# An antibody Fv against a glutathione S-transferase domain

The surface this antibody covers lies on the N-terminal domain of a glutathione S-transferase from Pseudomonadota. It includes a helix bearing leucines and lysines, a strand hairpin, a second helix and the C-terminal tail.

Target sequence: MIKAVLLKIFREGVGGLMAFVSFLTSPRKIKRTPETQLLADKKVESMSLYQYFACPFCIKTRRAVHRLNIPMEYRDAQHRDSEHRNTLEQEGGQIKVPCLRIDHGDETTWLYESNDIIAYLNQQFDPSLEAALQQS

Starting Fv: VH: QVQLVQSGAEVKKPGASVKVSCKAFGYTDDDYLIHWVRQAPGQGLEWVGWIFPEAGLTNYAQKFQGRVTMTRDTSISTAYMELSRLRSDDTAVYYCARSKIILGFYIIWGQGTMVTVSS VL: DIQMTQSPSSVSASVGDRVTIACRASESIKIFVNWYQQRPGKAPQLLIYANKHLASGVPSRFSGSGSGTDFTLTINSLQPEDFATYYCQQDFLPPYTFGGGTKLEIK

Numbering is sequential along each chain. All structures are computed, and every outcome comes from comparing predicted interfaces, not from measurement.

## 1. Heavy-chain Ile101 to Asp, light-chain His53 to Arg

Ile101 rests against target Leu39, Lys42 and Lys43, while His53 hydrogen-bonds to target Glu107. The candidate is a far poorer predicted binder than the start, which remains the current lead. No reliable pose emerges. Burying a carboxylate beside Leu39 may be costly despite the nearby lysines, but either substitution could be responsible.

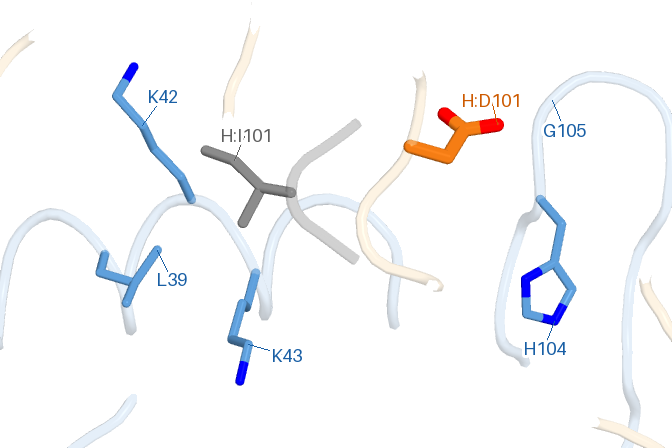
Heavy-chain Ile101 (gray) to Asp (orange), laid onto the earlier pose, with target Leu39, Lys42 and Lys43 (blue). Here and below, any dashes link polar atoms that lie close in one sampled model; the text counts only contacts that most of the models share.

## 2. Heavy-chain Leu33 to Tyr, Ala55 to Val and Ile102 to Thr

Leu33 has no steady contact, Ala55 meets target Glu35 and Gln135, and Ile102 touches target Lys43 and Ser46. Together the substitutions are expected to help, and this becomes the current lead. Tyr33 reaches target Leu39 and hydrogen-bonds to Lys43, Val55 keeps alanine's partners, and Thr102 bonds to target His104 and, through its backbone, Tyr120. The added bonds may contribute, though no substitution is tested alone.

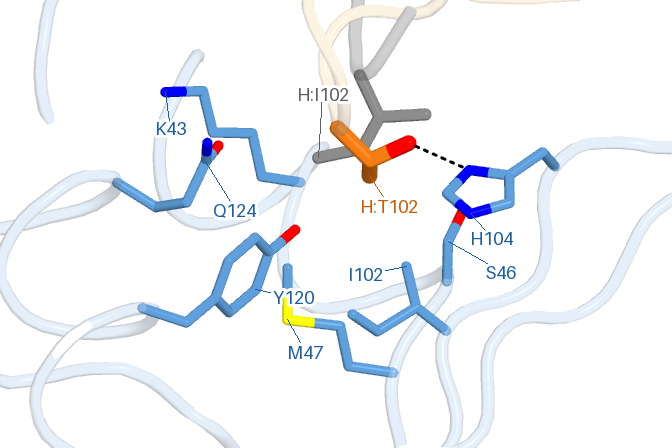
Heavy-chain Ile102 to Thr, with target Lys43, Ser46, His104 and Tyr120.

## 3. Heavy-chain Leu57 to Val, light-chain Phe92 to Leu

Leu57 lies across target Glu35, Thr36 and Leu39; Phe92 touches target Ala119 and makes a backbone hydrogen bond to Gln123. This pair is expected to hurt greatly and is dropped. Leu92 loses Ala119, Val57 falls short of Leu39, and its loop loses backbone bonds to target Gln134, Gln135 and Ser136. Leucine may hold that loop in register with the tail.

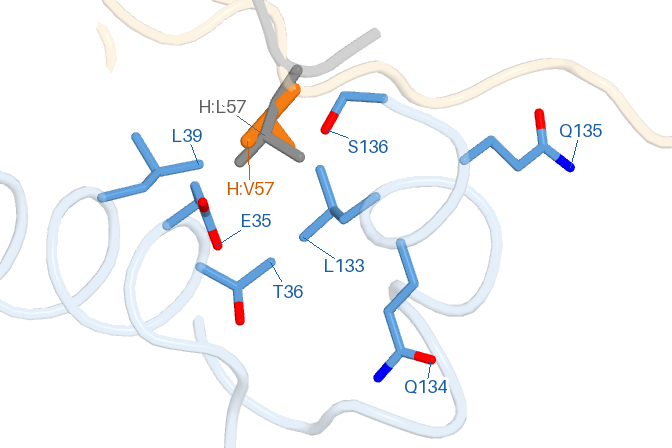
Heavy-chain Leu57 to Val, with target Glu35, Thr36, Leu39 and the tail.

## 4. Heavy-chain Leu57 to Phe, light-chain Ser56 to Asp and Phe92 to Leu

Leu57 and Phe92 each sit on a target helix, while Ser56 only grazes target Glu107. The result is a far poorer predicted binder, so the current lead stays. A ring may fit badly at position 57, but without a dependable pose, contacts cannot explain the loss.

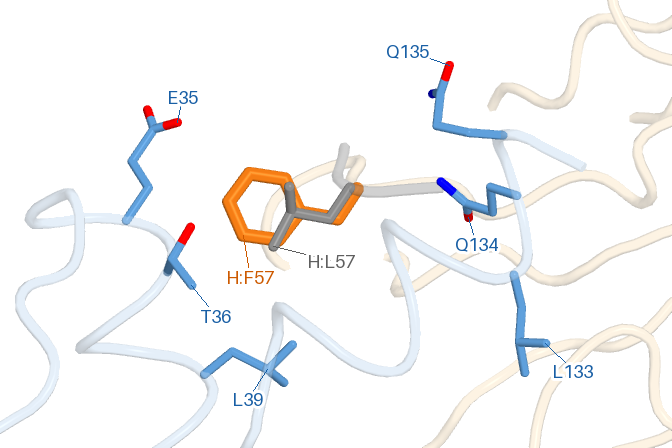
Heavy-chain Leu57 to Phe, with target Glu35, Thr36 and Leu39.

## 5. Heavy-chain Leu103 to Met, light-chain Leu93 to Lys

Leu103 contacts target His104, and Leu93 contacts target Leu129. This candidate is a better predicted binder, and both substitutions carry forward. Met103 keeps His104, while Lys93 lies against target Gln123. Light-chain Lys30 and Phe32 also gain packing with target Asp116 and Leu111, respectively, so the light chain may be seated more closely.

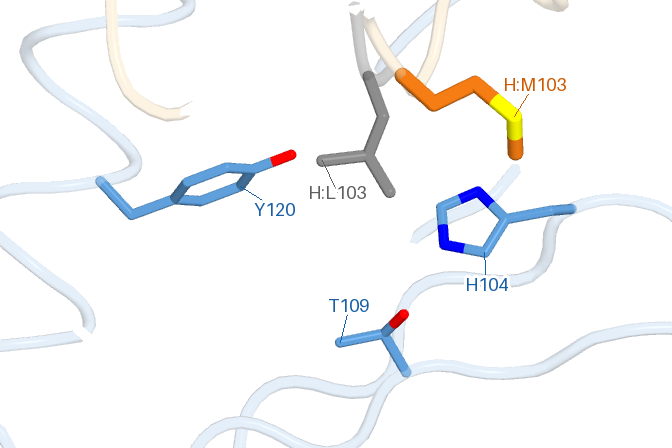
Heavy-chain Leu103 to Met, with target His104, Thr109 and Tyr120.

## 6. Heavy-chain Phe52 to Tyr, light-chain Lys30 to Ile

Phe52 touches target Leu39, and Lys30 forms a salt bridge with target Asp116. The pair is expected to help and joins the current lead. Both new residues keep those neighbours, though Ile30 cannot form the bridge. Light-chain Phe32 and Tyr49 gain contact with target Ile102 and His104, respectively. Extra packing plausibly outweighs the polar losses, which include the bridge from heavy-chain Glu54 to target Lys42.

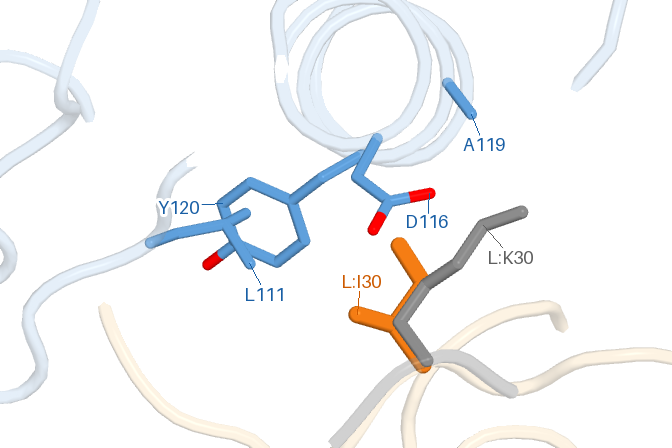
Light-chain Lys30 to Ile, with target Leu111, Asp116 and Tyr120.

## 7. Heavy-chain Lys100 to Pro, light-chain His53 to Lys

Lys100 only brushes target His104; His53 touches target Glu107 and hydrogen-bonds to Thr109. Predicted binding is about unchanged, and neither substitution is kept. Pro100 settles against His104 and Lys53 bonds to the backbone of target Thr108. However, heavy-chain Met103 loses His104 and Asp31 loses its salt bridge to target Lys42, so gains and losses may cancel.

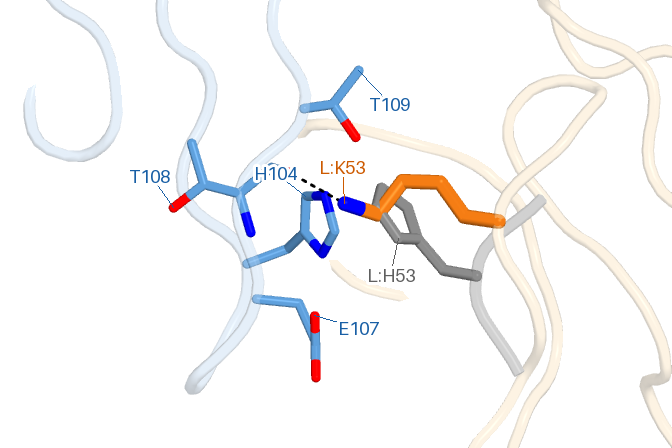
Light-chain His53 to Lys, with target Glu107, Thr108 and Thr109.

## 8. Heavy-chain Ile101 to Leu and Ile107 to Asp

Ile101 covers target Leu39, Lys42 and Lys43, whereas Ile107 has no stable partner on the target. The candidate is a comparable predicted binder, leaving the current lead in place. Leu101 covers the same residues and Asp107 stays off the interface. Lysine stems are nonpolar, which probably lets this patch accept either aliphatic isomer.

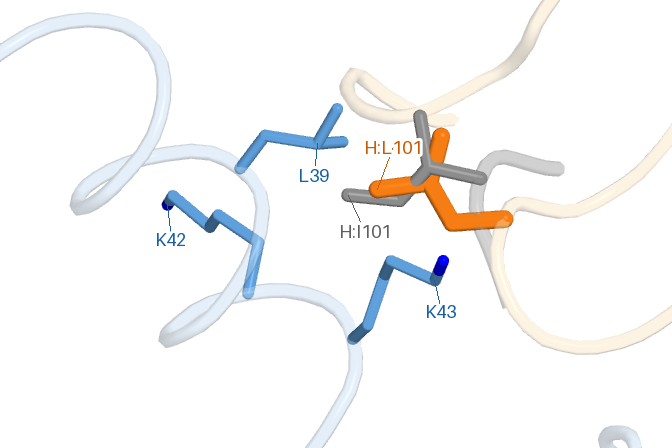
Heavy-chain Ile101 to Leu, with target Leu39, Lys42 and Lys43.

## 9. Heavy-chain Val55 to Tyr, light-chain Phe32 to Glu

Val55 meets target Glu35 and Gln135, and Phe32 nestles among target Ile102, Leu111 and Tyr120. These substitutions are expected to hurt and are discarded. Tyr55 adds target Leu38, but Glu32 retains only Tyr120. A charge facing this hydrophobic patch is a likely cost, although the tyrosine may share the blame.

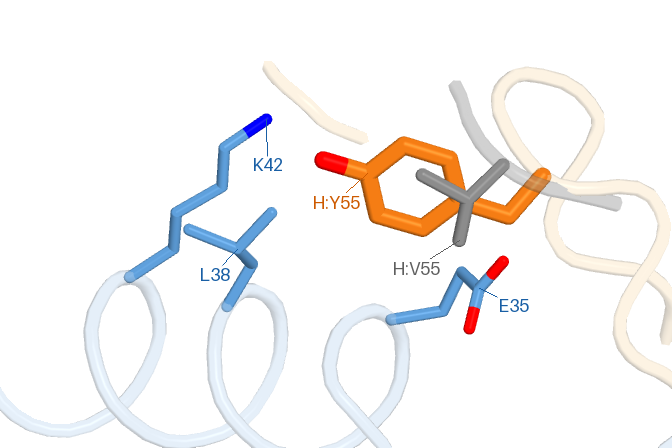
Heavy-chain Val55 to Tyr, with target Glu35, Leu38 and Lys42.

## 10. Heavy-chain Tyr33 to Leu and Thr102 to Ile

Tyr33 now touches target Leu39, and Thr102 touches target Lys43 and Ser46. Restoring both starting residues makes little predicted difference, and the current lead is retained. Leu33 loses contact, while the isoleucine adds target Met47 and Ile102, perhaps in compensation. The tyrosine and threonine therefore seem dispensable as a pair in this background.

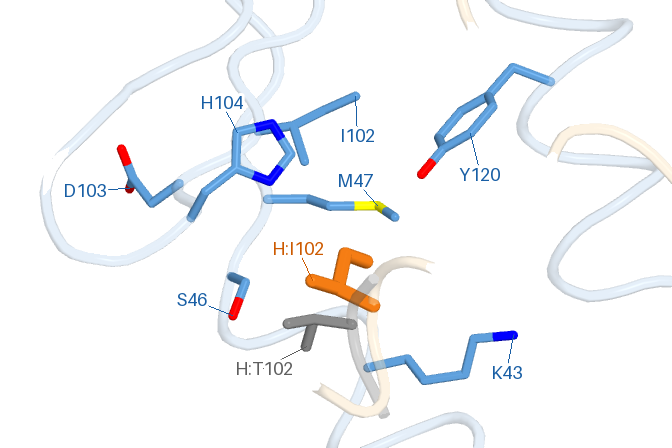
Heavy-chain Thr102 to Ile, with target Lys43, Ser46, Met47 and Ile102.

## 11. Heavy-chain Leu57 to Gln, light-chain Ala50 to Gln

Leu57 spans target Glu35, Thr36 and Leu39, while Ala50 scarcely reaches target His104 and Thr109. A poorer predicted binder results and is set aside. Gln50 hydrogen-bonds to both its neighbours, but Gln57 loses Glu35, and its loop loses backbone bonds to target Gln135 and Ser136. As in candidate 3, a loosened hold on the tail may be the cause.

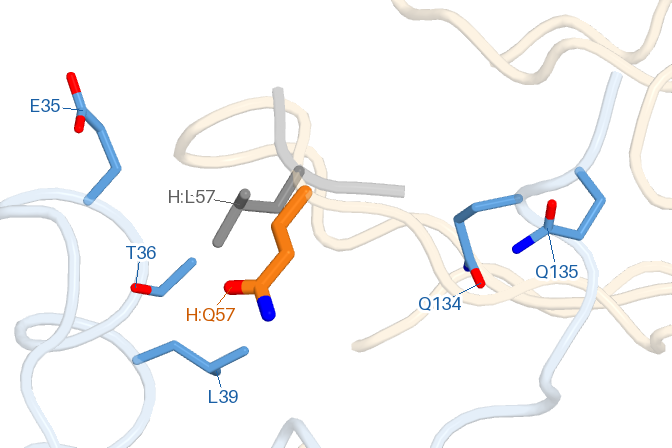
Heavy-chain Leu57 to Gln, with target Glu35, Thr36, Leu39 and Gln135.

## 12. Heavy-chain Tyr52 to Val, light-chain Phe32 to Gly

Tyr52 rests on target Leu39, and Phe32 on target Ile102, Leu111 and Tyr120. Removing both rings leaves predicted binding about level, and the current lead stands. Val52 still reaches Leu39. Gly32 makes no lasting contact, but light-chain Ile30 picks up target Leu111, Ala119 and Tyr120, apparently covering for it. Candidate 9 may thus reflect the added charge more than the missing ring.

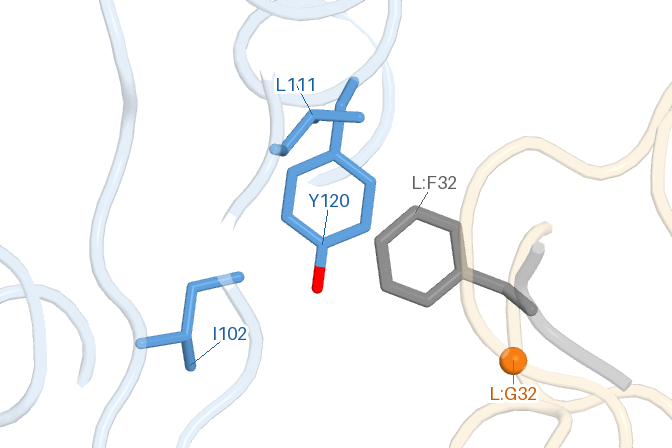
Light-chain Phe32 to Gly, with target Ile102, Leu111 and Tyr120.

## 13. Heavy-chain Leu57 to Ile and Ile101 to Gly, light-chain Phe92 to Met

Leu57 and Ile101 both contact the helix around target Leu39, and Phe92 lies on target Ala119, Tyr120 and Gln123. The combination is expected to hurt and is not adopted. Ile57 keeps leucine's partners and adds target Leu133. Met92 loses Ala119 but gains a backbone bond to target Gln124. Gly101 gives up Leu39, Lys42 and Lys43, which is the likeliest cost, though not an isolated one.

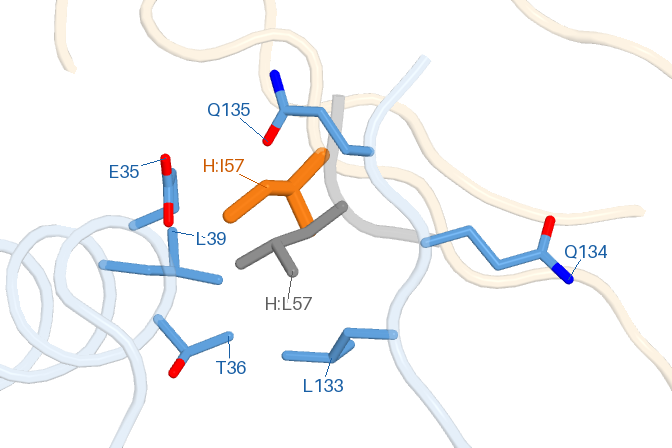
Heavy-chain Leu57 to Ile, with target Glu35, Thr36, Leu39 and Leu133.

## 14. Light-chain Phe32 to Asp, His53 to Leu and Lys93 to His

Phe32 covers the target's hydrophobic patch, His53 engages target Glu107 and Thr109, and Lys93 touches target Gln123. This is a poorer predicted binder, and nothing carries forward. His93 gains a hydrogen bond to Gln123, but Asp32 keeps only target Tyr120 and Leu53 merely skims the hairpin. The acid at position 32 is again suspect, as is the lost bond to Thr109.

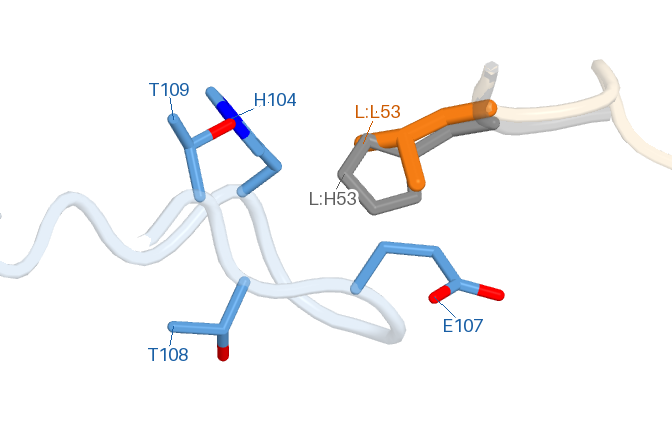
Light-chain His53 to Leu, with target His104, Glu107 and Thr109.

## The resulting design and the target's preferences

Candidate 6 is the best overall, a far better predicted binder than the start. It carries heavy-chain Tyr33, Tyr52, Val55, Thr102 and Met103, with light-chain Ile30 and Lys93.

Final Fv: VH: QVQLVQSGAEVKKPGASVKVSCKAFGYTDDDYYIHWVRQAPGQGLEWVGWIYPEVGLTNYAQKFQGRVTMTRDTSISTAYMELSRLRSDDTAVYYCARSKITMGFYIIWGQGTMVTVSS VL: DIQMTQSPSSVSASVGDRVTIACRASESIIIFVNWYQQRPGKAPQLLIYANKHLASGVPSRFSGSGSGTDFTLTINSLQPEDFATYYCQQDFKPPYTFGGGTKLEIK

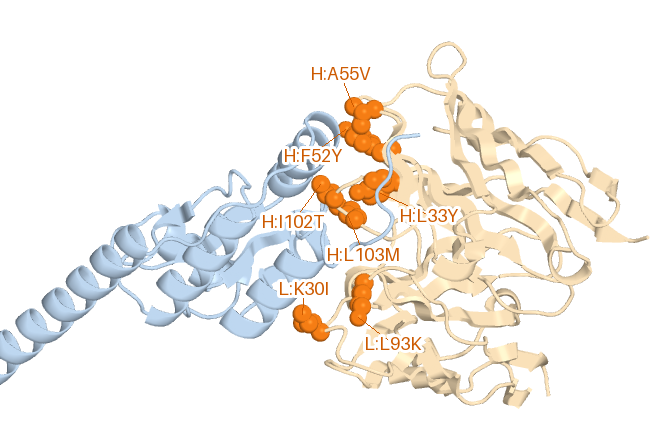
The final complex, with the target pale blue, the binder pale orange and side chains that differ from the start as orange spheres.

Because substitutions always come in groups, the preferences at single positions are inferences. On the helix around target Leu39, the predictions favor isoleucine or leucine at heavy-chain 101 and leucine at heavy-chain 57, whose loop pairs with the target's tail through backbone bonds. On the second helix they favor light-chain Phe92, though it only ever changes alongside heavy-chain Leu57. Target Leu111 and Tyr120 appear to want nonpolar cover from light-chain 32 or 30, while the hairpin seems to suit a hydrogen-bonding histidine or lysine at light-chain 53. Heavy-chain 33, 52 and 102 look more tolerant.

The predictions argue against acids at heavy-chain 101 or light-chain 32, against removing the side chain at heavy-chain 101, and against gaining hydrogen bonds elsewhere at the expense of those to the tail.